# Design review: a nanobody against an HTH merR-type domain-containing protein

The target was an HTH merR-type domain-containing protein from Burkholderiales.

Target sequence: MPNDSPALLTVRDAAERLGVTPRTLKYYEERGLVSPTRSEGRYRLYNDEDLQRFGRILRLRSLGFSLHGITEMLKRPLERAEGGHRFSTESLQQIHNAIAEQVSALDARIEAMRRELKEAQKLRNELSPDLDYLKRRLAGENADALLEQRRRALAKTVNAGKTPEAKREKKPHASATGKRS

Starting nanobody, numbered sequentially along the chain: EVQLVESGGGLVQAGGSLRLFCAASGFTVSDFDMAWLRQAPGKRREWVADINTKGKTFYADSVKDRFTISRDNAKNTVSLQMNSLKPEDTAIYFCARFGFSEGDSIIGMLENPYYWGQGTQVTVSS

Backbone model:
Amino acid sequence: MPNDSPALLTVRDAAERLGVTPRTLKYYEERGLVSPTRSEGRYRLYNDEDLQRFGRILRLRSLGFSLHGITEMLKRPLERAEGGHRFSTESLQQIHNAIAEQVSALDARIEAMRRELKEAQKLRNELSPDLDYLKRRLAGENADALLEQRRRALAKTVNAGKTPEAKREKKPHASATGKRS
Amino acid sequence: EVQLVESGGGLVQAGGSLRLFCAASGFTVSDFDMAWLRQAPGKRREWVADINTKGKTFYADSVKDRFTISRDNAKNTVSLQMNSLKPEDTAIYFCARFGFSEGDSIIGMLENPYYWGQGTQVTVSS
């Protein structure tokens, strides 16, 4: 029987199979995450084990793991055990630490994003009435009438008692324009 | 529970054809890259063909133009049409799933990189 070579893919074919660019695969190889077989012409050739390893790398990257964290997890040896292969307790501790670090980083990112969302909503809500006023002025509506409408809307909000102190600092500027009525 | 069950193997004369089937349960085949591997007596397991989630197919040079991998999403199966069979195609053929979903544990992914079936024997007589 002449050869038992696994199916060997060029970087282009492997990238198509994995749904990534050839540059992405070369990058992970340069970082030592995969060591593909070289042909006689020194082309990079990838077998099924290489492609499986790329799939694990891509999955871990999608979860936000750093290349360092991925390298540490993928280098852990498996031990022969009942029911297949299993990590040792020492390796499980290392994987636990990597996952715990990523969870912590994601929690911090989620909290920061929540704060940014809240601030953007606050700013949007502060600007929206002025945008509506400007749109109506540009459509030809009377400025004094529009400012009176804002004044009445603000008074209803304050009298309804929904959020008293924070909104009082945004009083309509009715005295500048509303005196003409 | 992920399971893969291969069928369709048997004894065939050189030049003949066989079609292998892989019935998958516990996941949807179109969500994963699916592959056929084979292991000849005394040899290491080798990749034969695969089909990615977008339906693009890839083949080992030794089987290109003779084998065709396909997927039936309605039946949740993958098949391998093998034509112009040669004695060197004699092997146990395994269906395999590449890749991992949101439901797969990270530890499971790291400890069990493939899901394989039990295999189906293909014997090509000269």
């Amino acid at each position: 029987m002449p050869n038992d070579s696994p199916a060997l893919l060029t970087v282009r074919d492997a990238a198509e199979r994995l749904g990534v660019t050839p540059r992405t695969l070369k990058y992970y190889e340069e970082r030592g995450l995969v060591s593909p077989t070289r042909s006689e012409g020194r082309y990079r050739l990838y077998n099924d084990e290489d492609l499986q390893r790329f799939g694990r790398i891509l999955r871990l990257r999608s979860l936000g793991f750093s290349l360092h964290g991925i390298t540490e997890m993928l280098k852990r040896p498996l031990e022969r055990a009942e029911g297949g292969h299993r990590f040792s307790t020492e390796s499980l501790q290392q994987i636990h630490n990597a996952i715990a670090e990523q969870v912590s980083a994601l929690d911090a990112r989620i909290e920061a994003m929540r704060r940014e969302l809240k601030e953007a909503q606050k700013l949007r809500n502060e600007l929206s009435p002025d945008l509506d006023y400007l749109k109506r002025r540009l459509a030809g509506e009377n400025a004094d009438a529009l400012l009176e409408q804002r004044r009445r809307a603000l008074a209803k909000t304050v009298n309804a008692g929904k959020t008293p102190e924070a909104k009082r600092e945004k009083k309509p500027h009715a005295s500048a324009t509303g005196k003409r009525s | 529970e992920v399971q893969l069950v291969e069928s369709g193997g048997g004894l065939v004369q050189a030049g003949g054809s066989l079609r292998l089937f892989c019935a998958a349960s516990g996941f949807t085949v179109s969500d994963f890259d699916m592959a056929w591997l084979r292991q000849a007596p005394g040899k290491r397991r080798e990749w034969v063909a695969d089909i990615n989630t977008k339906g693009k197919t890839f083949y080992a040079d030794s089987v290109k133009d003779r084998f065709t991998i396909s997927r039936d999403n309605a039946k949740n199966t993958v098949s391998l049409q093998m034509n112009s069979l040669k004695p060197e195609d004699t092997a146990i053929y395994f269906c395999a799933r590449f890749g991992f979903s949101e439901g797969d544990s990270i530890i499971g992914m790291l400890e069990n990189p493939y899901y394989w079936g039990q295999g189906t024997q293909v014997t090509v007589s000269s």

Every structure and binding outcome described here came from computation, not from experiment.

## Step 1: S101E/E102W

For this binder, S101E/E102W was predicted to hinder binding. The replacements moved an acidic group one position along CDR3 and added a large aromatic ring. Neither the starting design nor the variant could be placed reliably on the target, so no contact explained the loss.

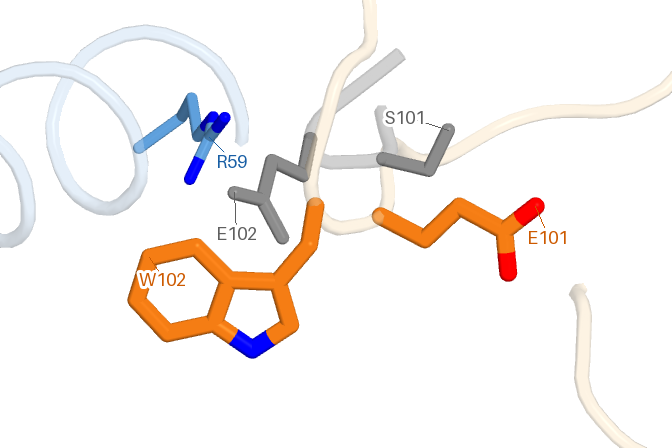
Binder replacements E102W and S101E beside target R59, with old side chains gray, new ones orange and target residues blue. Here and below, any dashes link polar atoms that lie close in one sampled model; a bond that most other predictions lack is treated as absent in the text.

## Step 2: D33G/D50I/I106R/L110W

With D33G/D50I/I106R/L110W, predicted binding moved downward. CDR1 and CDR2 each lost an aspartate, while CDR3 gained a positive charge and more bulk. The binding geometry stayed uncertain, as did the cause.

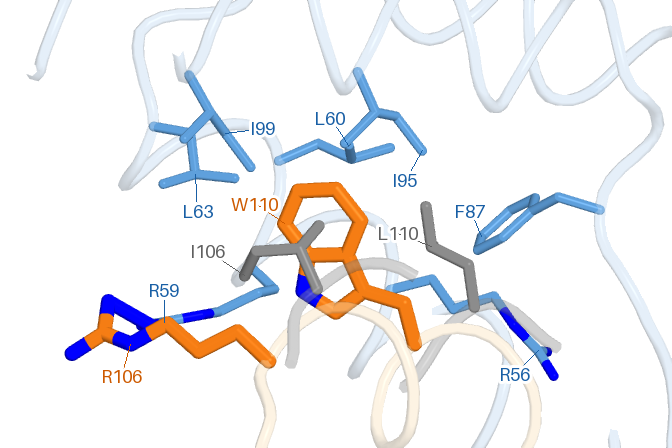
L110W and I106R with target R56, R59, L60, L63 and F87.

## Step 3: F98W/L110T

The F98W/L110T variant was predicted to bind the target worse. It enlarged one CDR3 ring and exchanged a leucine for a smaller, more polar threonine, again without a dependable placement to interpret.

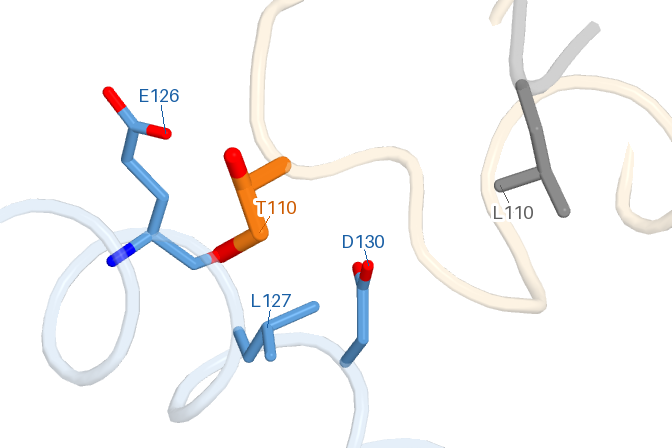
L110T near target E126, L127 and D130, with the old binder overlaid on the new pose.

## Step 4: M109N/Y114N

For M109N/Y114N, computed affinity fell relative to the parent sequence. Two large CDR3 side chains became small amides. Less nonpolar surface may have mattered, but no trustworthy contacts were available to confirm it.

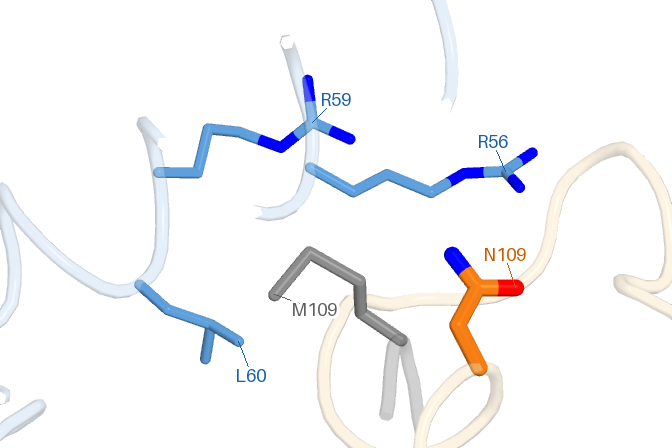
M109N with target R56, R59 and L60.

## Step 5: D33V/G99D/G108S/Y114G

As for D33V/G99D/G108S/Y114G, the binder ended up binding worse in the prediction. Position 33 became hydrophobic, and CDR3 lost a ring and had its flexible glycines redistributed. The complex remained too poorly defined to assign a cause.

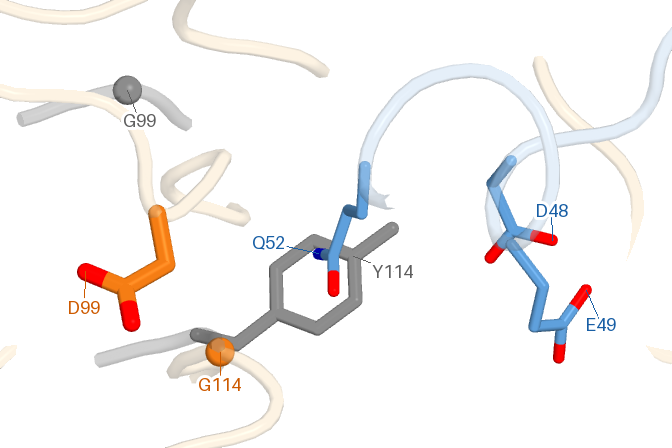
Y114G and G99D with target D48, E49 and Q52.

## Step 6: I106R/E111I

According to the model, I106R/E111I likely diminished binding. Both replacements made CDR3 more positive, and the binder still found no clear seat on the target.

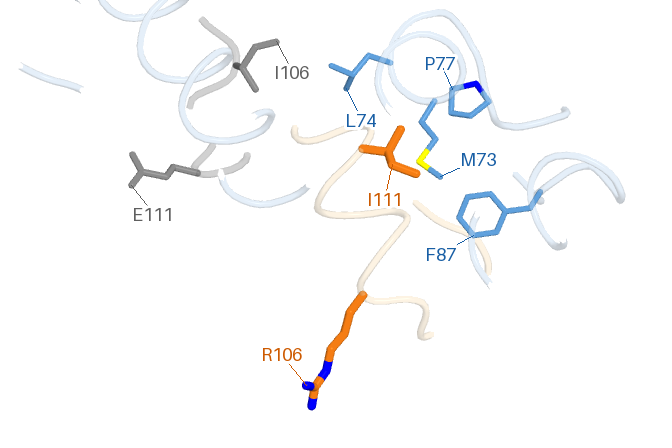
E111I and I106R near target M73, L74, P77 and F87, with the old binder overlaid on the new pose.

## Step 7: F58N/E102F/I106P/M109F

F58N/E102F/I106P/M109F hindered predicted binding. It removed a ring from CDR2 and put two rings and a backbone-restricting proline into CDR3. No reliable structure accounted for the decline, and the starting design remained the parent sequence.

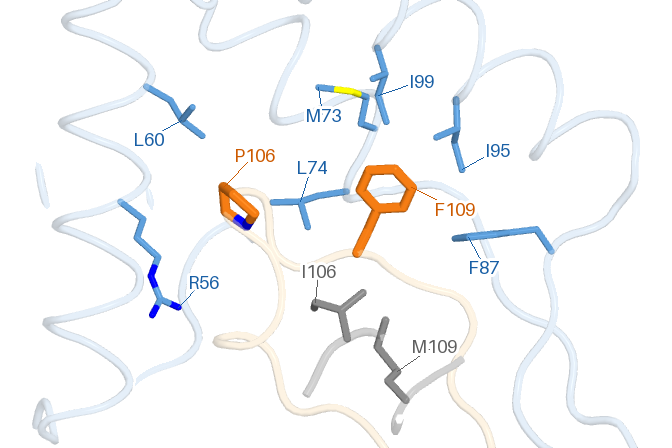
M109F and I106P near target R56, L60, M73, L74 and F87, with the old binder overlaid on the new pose.

## Step 8: D33L/E102W/D104E/G108A

With D33L/E102W/D104E/G108A, predicted binding moved sharply upward, and this variant became the parent sequence. A defined interface emerged. In CDR1, L33 lay against target R17, and in CDR3, W102 rested on target R59 and L63. Binder E104 and A108 made no lasting contact.

Arginine offers a hydrocarbon stem and a flat face as well as a charge, so leucine and tryptophan were plausible neighbours for these helical target residues. This step alone could not divide the credit among the four replacements.

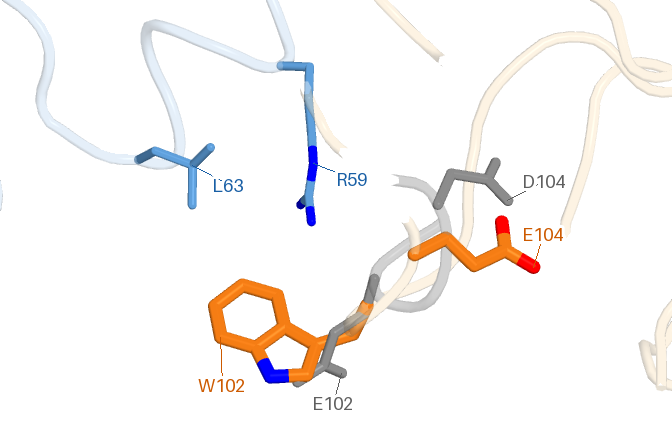
E102W and D104E with target R59 and L63.

## Step 9: F98L/S101E

The F98L/S101E variant bound the target worse in the model. Binder F98 had nestled among target L18, L51, Q52 and G55, whereas leucine only grazed L18. Binder Y114 also lost its hydrogen bond to target R17. Position 101 brushed target R59 both before and after, so an underfilled hydrophobic patch at binder position 98 seemed the likelier cause.

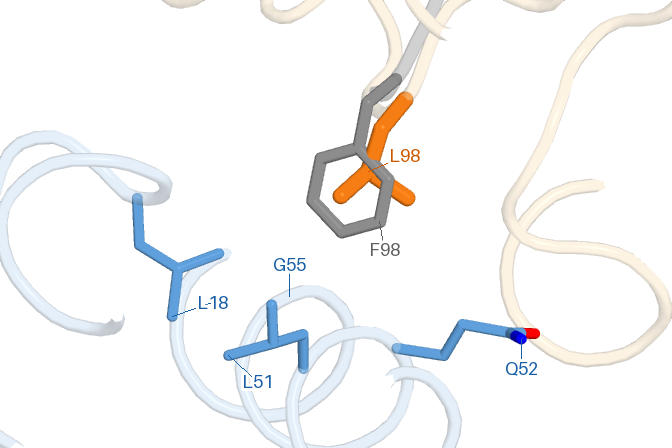
F98L with target L18, L51, Q52 and G55.

## Step 10: D50E/W102M/I106T/Y114F

For D50E/W102M/I106T/Y114F, predicted affinity fell far below that of the parent sequence, and the binder could no longer be placed with confidence. In CDR2, D50 had formed a salt bridge with target R17. Binder W102 and I106 had covered target L63, and binder Y114 had hydrogen-bonded to target R17 and D48.

Even the conservative replacements could have been costly, since glutamate holds its charge farther out and phenylalanine lacks tyrosine's hydroxyl. Their separate effects were unresolved.

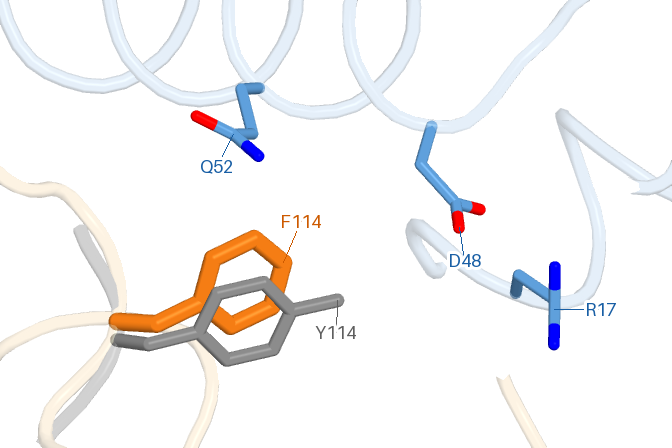
Y114F with target R17, D48 and Q52.

## Step 11: N52Q/F58E/E111L/N112Y

As for N52Q/F58E/E111L/N112Y, the binder ended up with far worse predicted binding and no dependable pose. In CDR2, N52 had hydrogen-bonded to the backbone of target E16, while F58 lay across target D13, E16 and R17. In CDR3, E111 had paired with target R86 and bonded to the backbone of target F87, whereas binder N112 had made only glancing contact.

A glutamate facing two target acids and a leucine unable to form the salt bridge were both plausible liabilities.

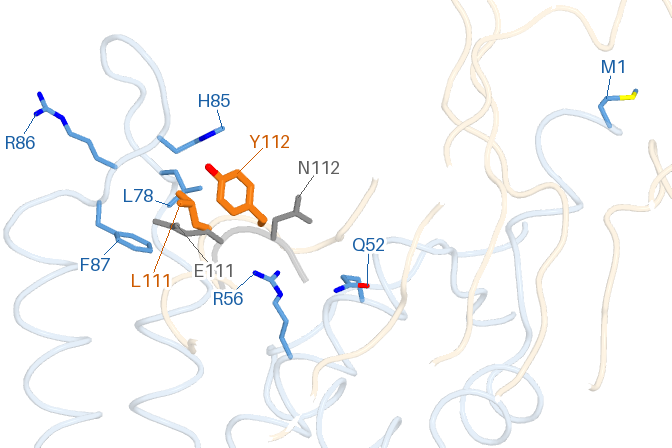
E111L and N112Y with target Q52, R56, L78, H85, R86 and F87.

## Step 12: W102E/A108G

According to the model, W102E/A108G likely had little or no effect on binding, and the parent sequence was kept. Glutamate gave up the tryptophan's contacts with target R59 and L63, while position 108 still had no steady partner.

This step reversed half of step 8, showing that D33L/D104E was enough for roughly the same predicted gain. Of that pair, only L33 consistently touched the target, making it the likelier contributor, although an indirect role for E104 remained possible.

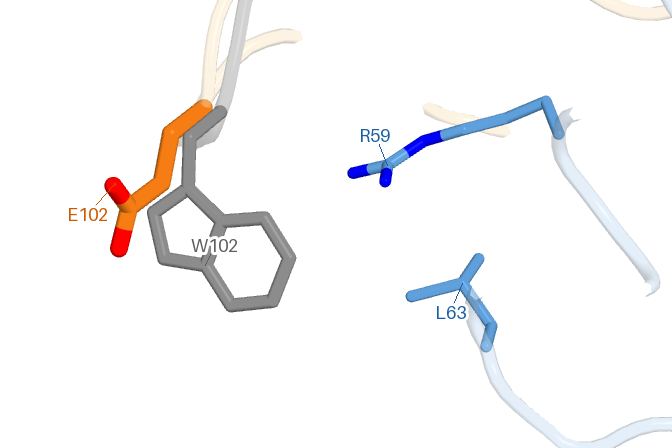
W102E with target R59 and L63.

## Step 13: K56N/M109R/N112S/Y114G

For this binder, K56N/M109R/N112S/Y114G severely hindered predicted binding, leaving the placement uncertain. It removed the CDR2 lysine that paired with target E16 and the tyrosine that linked target R17 and D48. It also put an arginine where binder M109 had leaned on target R56 and R59, probably inviting charge repulsion. Any of these could have contributed.

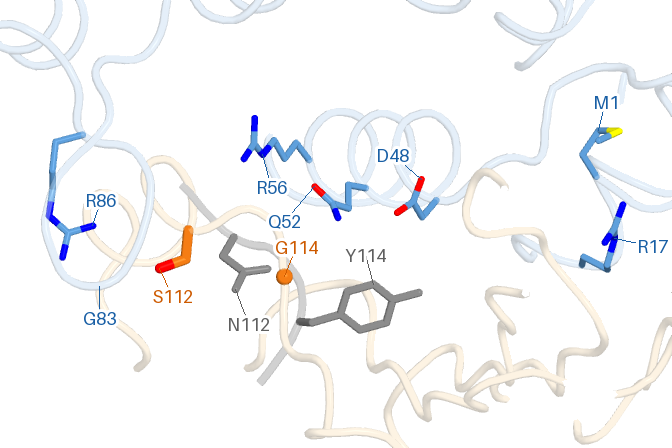
Y114G and N112S with target R17, D48, Q52, R56 and R86.

## Step 14: F98Y/W102E/A108G/M109L

With F98Y/W102E/A108G/M109L, predicted binding moved steeply downward. Binder Y98 kept the phenylalanine's packing and added hydrogen bonds to the target backbone at L51, Q52 and G55. However, L109 reached target R59 but no longer R56, E102 only skimmed target R59, and binder Y114 lost its bond to target R17.

Because W102E/A108G had been about neutral, suspicion fell on F98Y, M109L or both. Helical backbone groups usually have hydrogen-bond partners already, so burying a hydroxyl against them may have cost more than it returned.

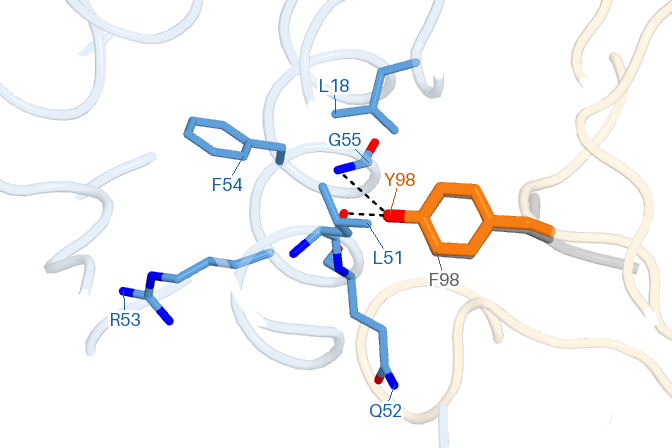
F98Y with target L18, L51, Q52 and G55.

## Step 15: S101E/P113T

The S101E/P113T variant was predicted to bind the target better and became the parent sequence. In CDR3, P113 had rested on target Q52 and R56. Threonine kept the Q52 contact and hydrogen-bonded to R56, which a proline side chain cannot do. Position 101 went from grazing target R59 to bonding with it through the binder backbone, and binder N112 gained a hydrogen bond to the backbone of target H85.

S101E had also appeared in the unfavourable steps 1 and 9, so P113T or the combination may have let the loop settle better. Neither replacement was tested alone.

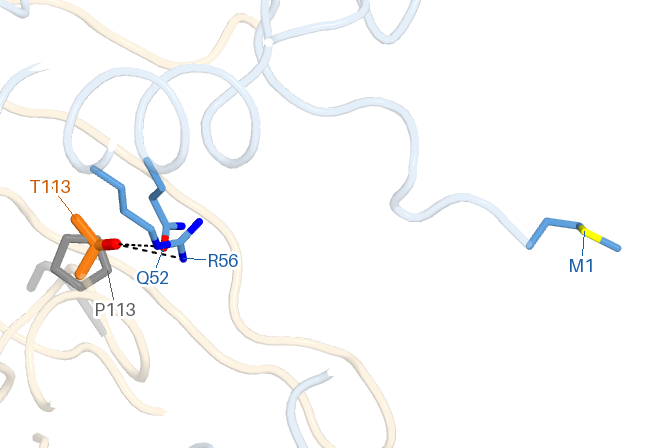
P113T with target M1, Q52 and R56.

## Step 16: D50Y/F98Y

For D50Y/F98Y, modelled affinity fell greatly relative to the parent sequence. Binder Y50 still touched target R17 but could not form the salt bridge. Binder Y98 left target L18 and G55 and hydrogen-bonded to target D48.

The whole pose shifted: framework W47 traded target R17 for L9, binder L110 traded target R56 and L60 for I95, and binder M109 picked up target L60. These new contacts apparently failed to repay the lost charge pair and packing.

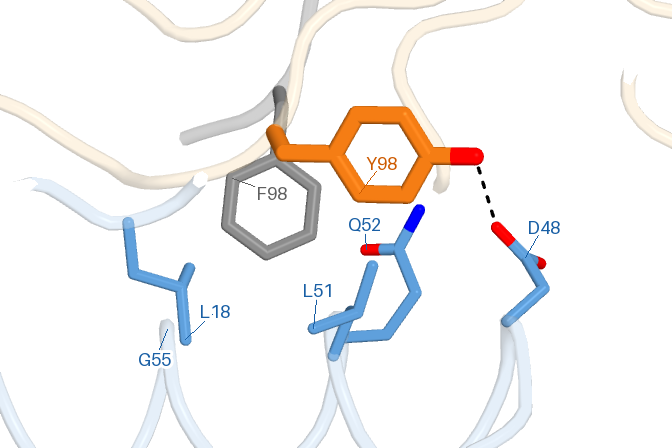
F98Y with target L18, D48, L51, Q52 and G55.

## The design carrying D33L/S101E/E102W/D104E/G108A/P113T

The best design combined steps 8 and 15. It was predicted to bind far better than the start, with moderate confidence in its interface.

Final sequence: EVQLVESGGGLVQAGGSLRLFCAASGFTVSDFLMAWLRQAPGKRREWVADINTKGKTFYADSVKDRFTISRDNAKNTVSLQMNSLKPEDTAIYFCARFGFEWGESIIAMLENTYYWGQGTQVTVSS

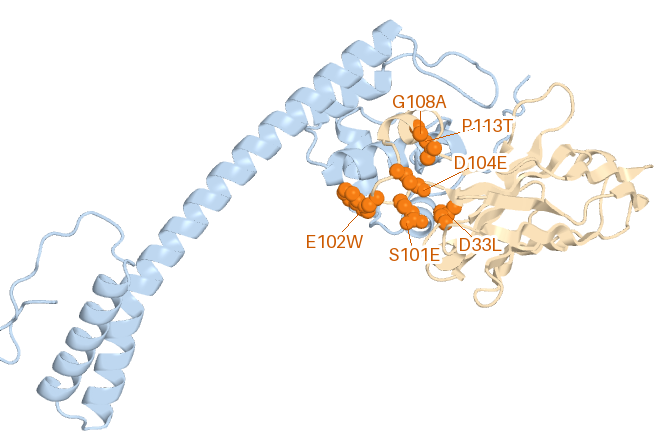
The final complex, with the target pale blue, the binder pale orange and side chains that differ from the start as orange spheres.

## What the predictions favored

Around target E16 and R17, the predictions favored complementary charges with nonpolar support. Binder D50 paired with R17, flanked by binder L33, W47 and F58, while binder K56 and N52 held E16.

Along the target helix from D48 to L63, they favored phenylalanine at binder position 98, a hydrogen-bonding tyrosine at 114, a small polar threonine at 113, and hydrophobic side chains at 109 and 110. Framework R44 added a salt bridge to target E49, and acidic binder E111 secured the target loop at R86 and F87. Tryptophan at 102 and alanine at 108 appeared dispensable when reverted together.

The predictions argued against leucine, tryptophan or tyrosine at binder position 98, against replacing Y114, against disturbing the salt bridges at 50, 56 and 111, and against an acid at 58 or a base at 109. Every step changed several residues, so these preferences remained inferences from combined replacements and their modelled contacts.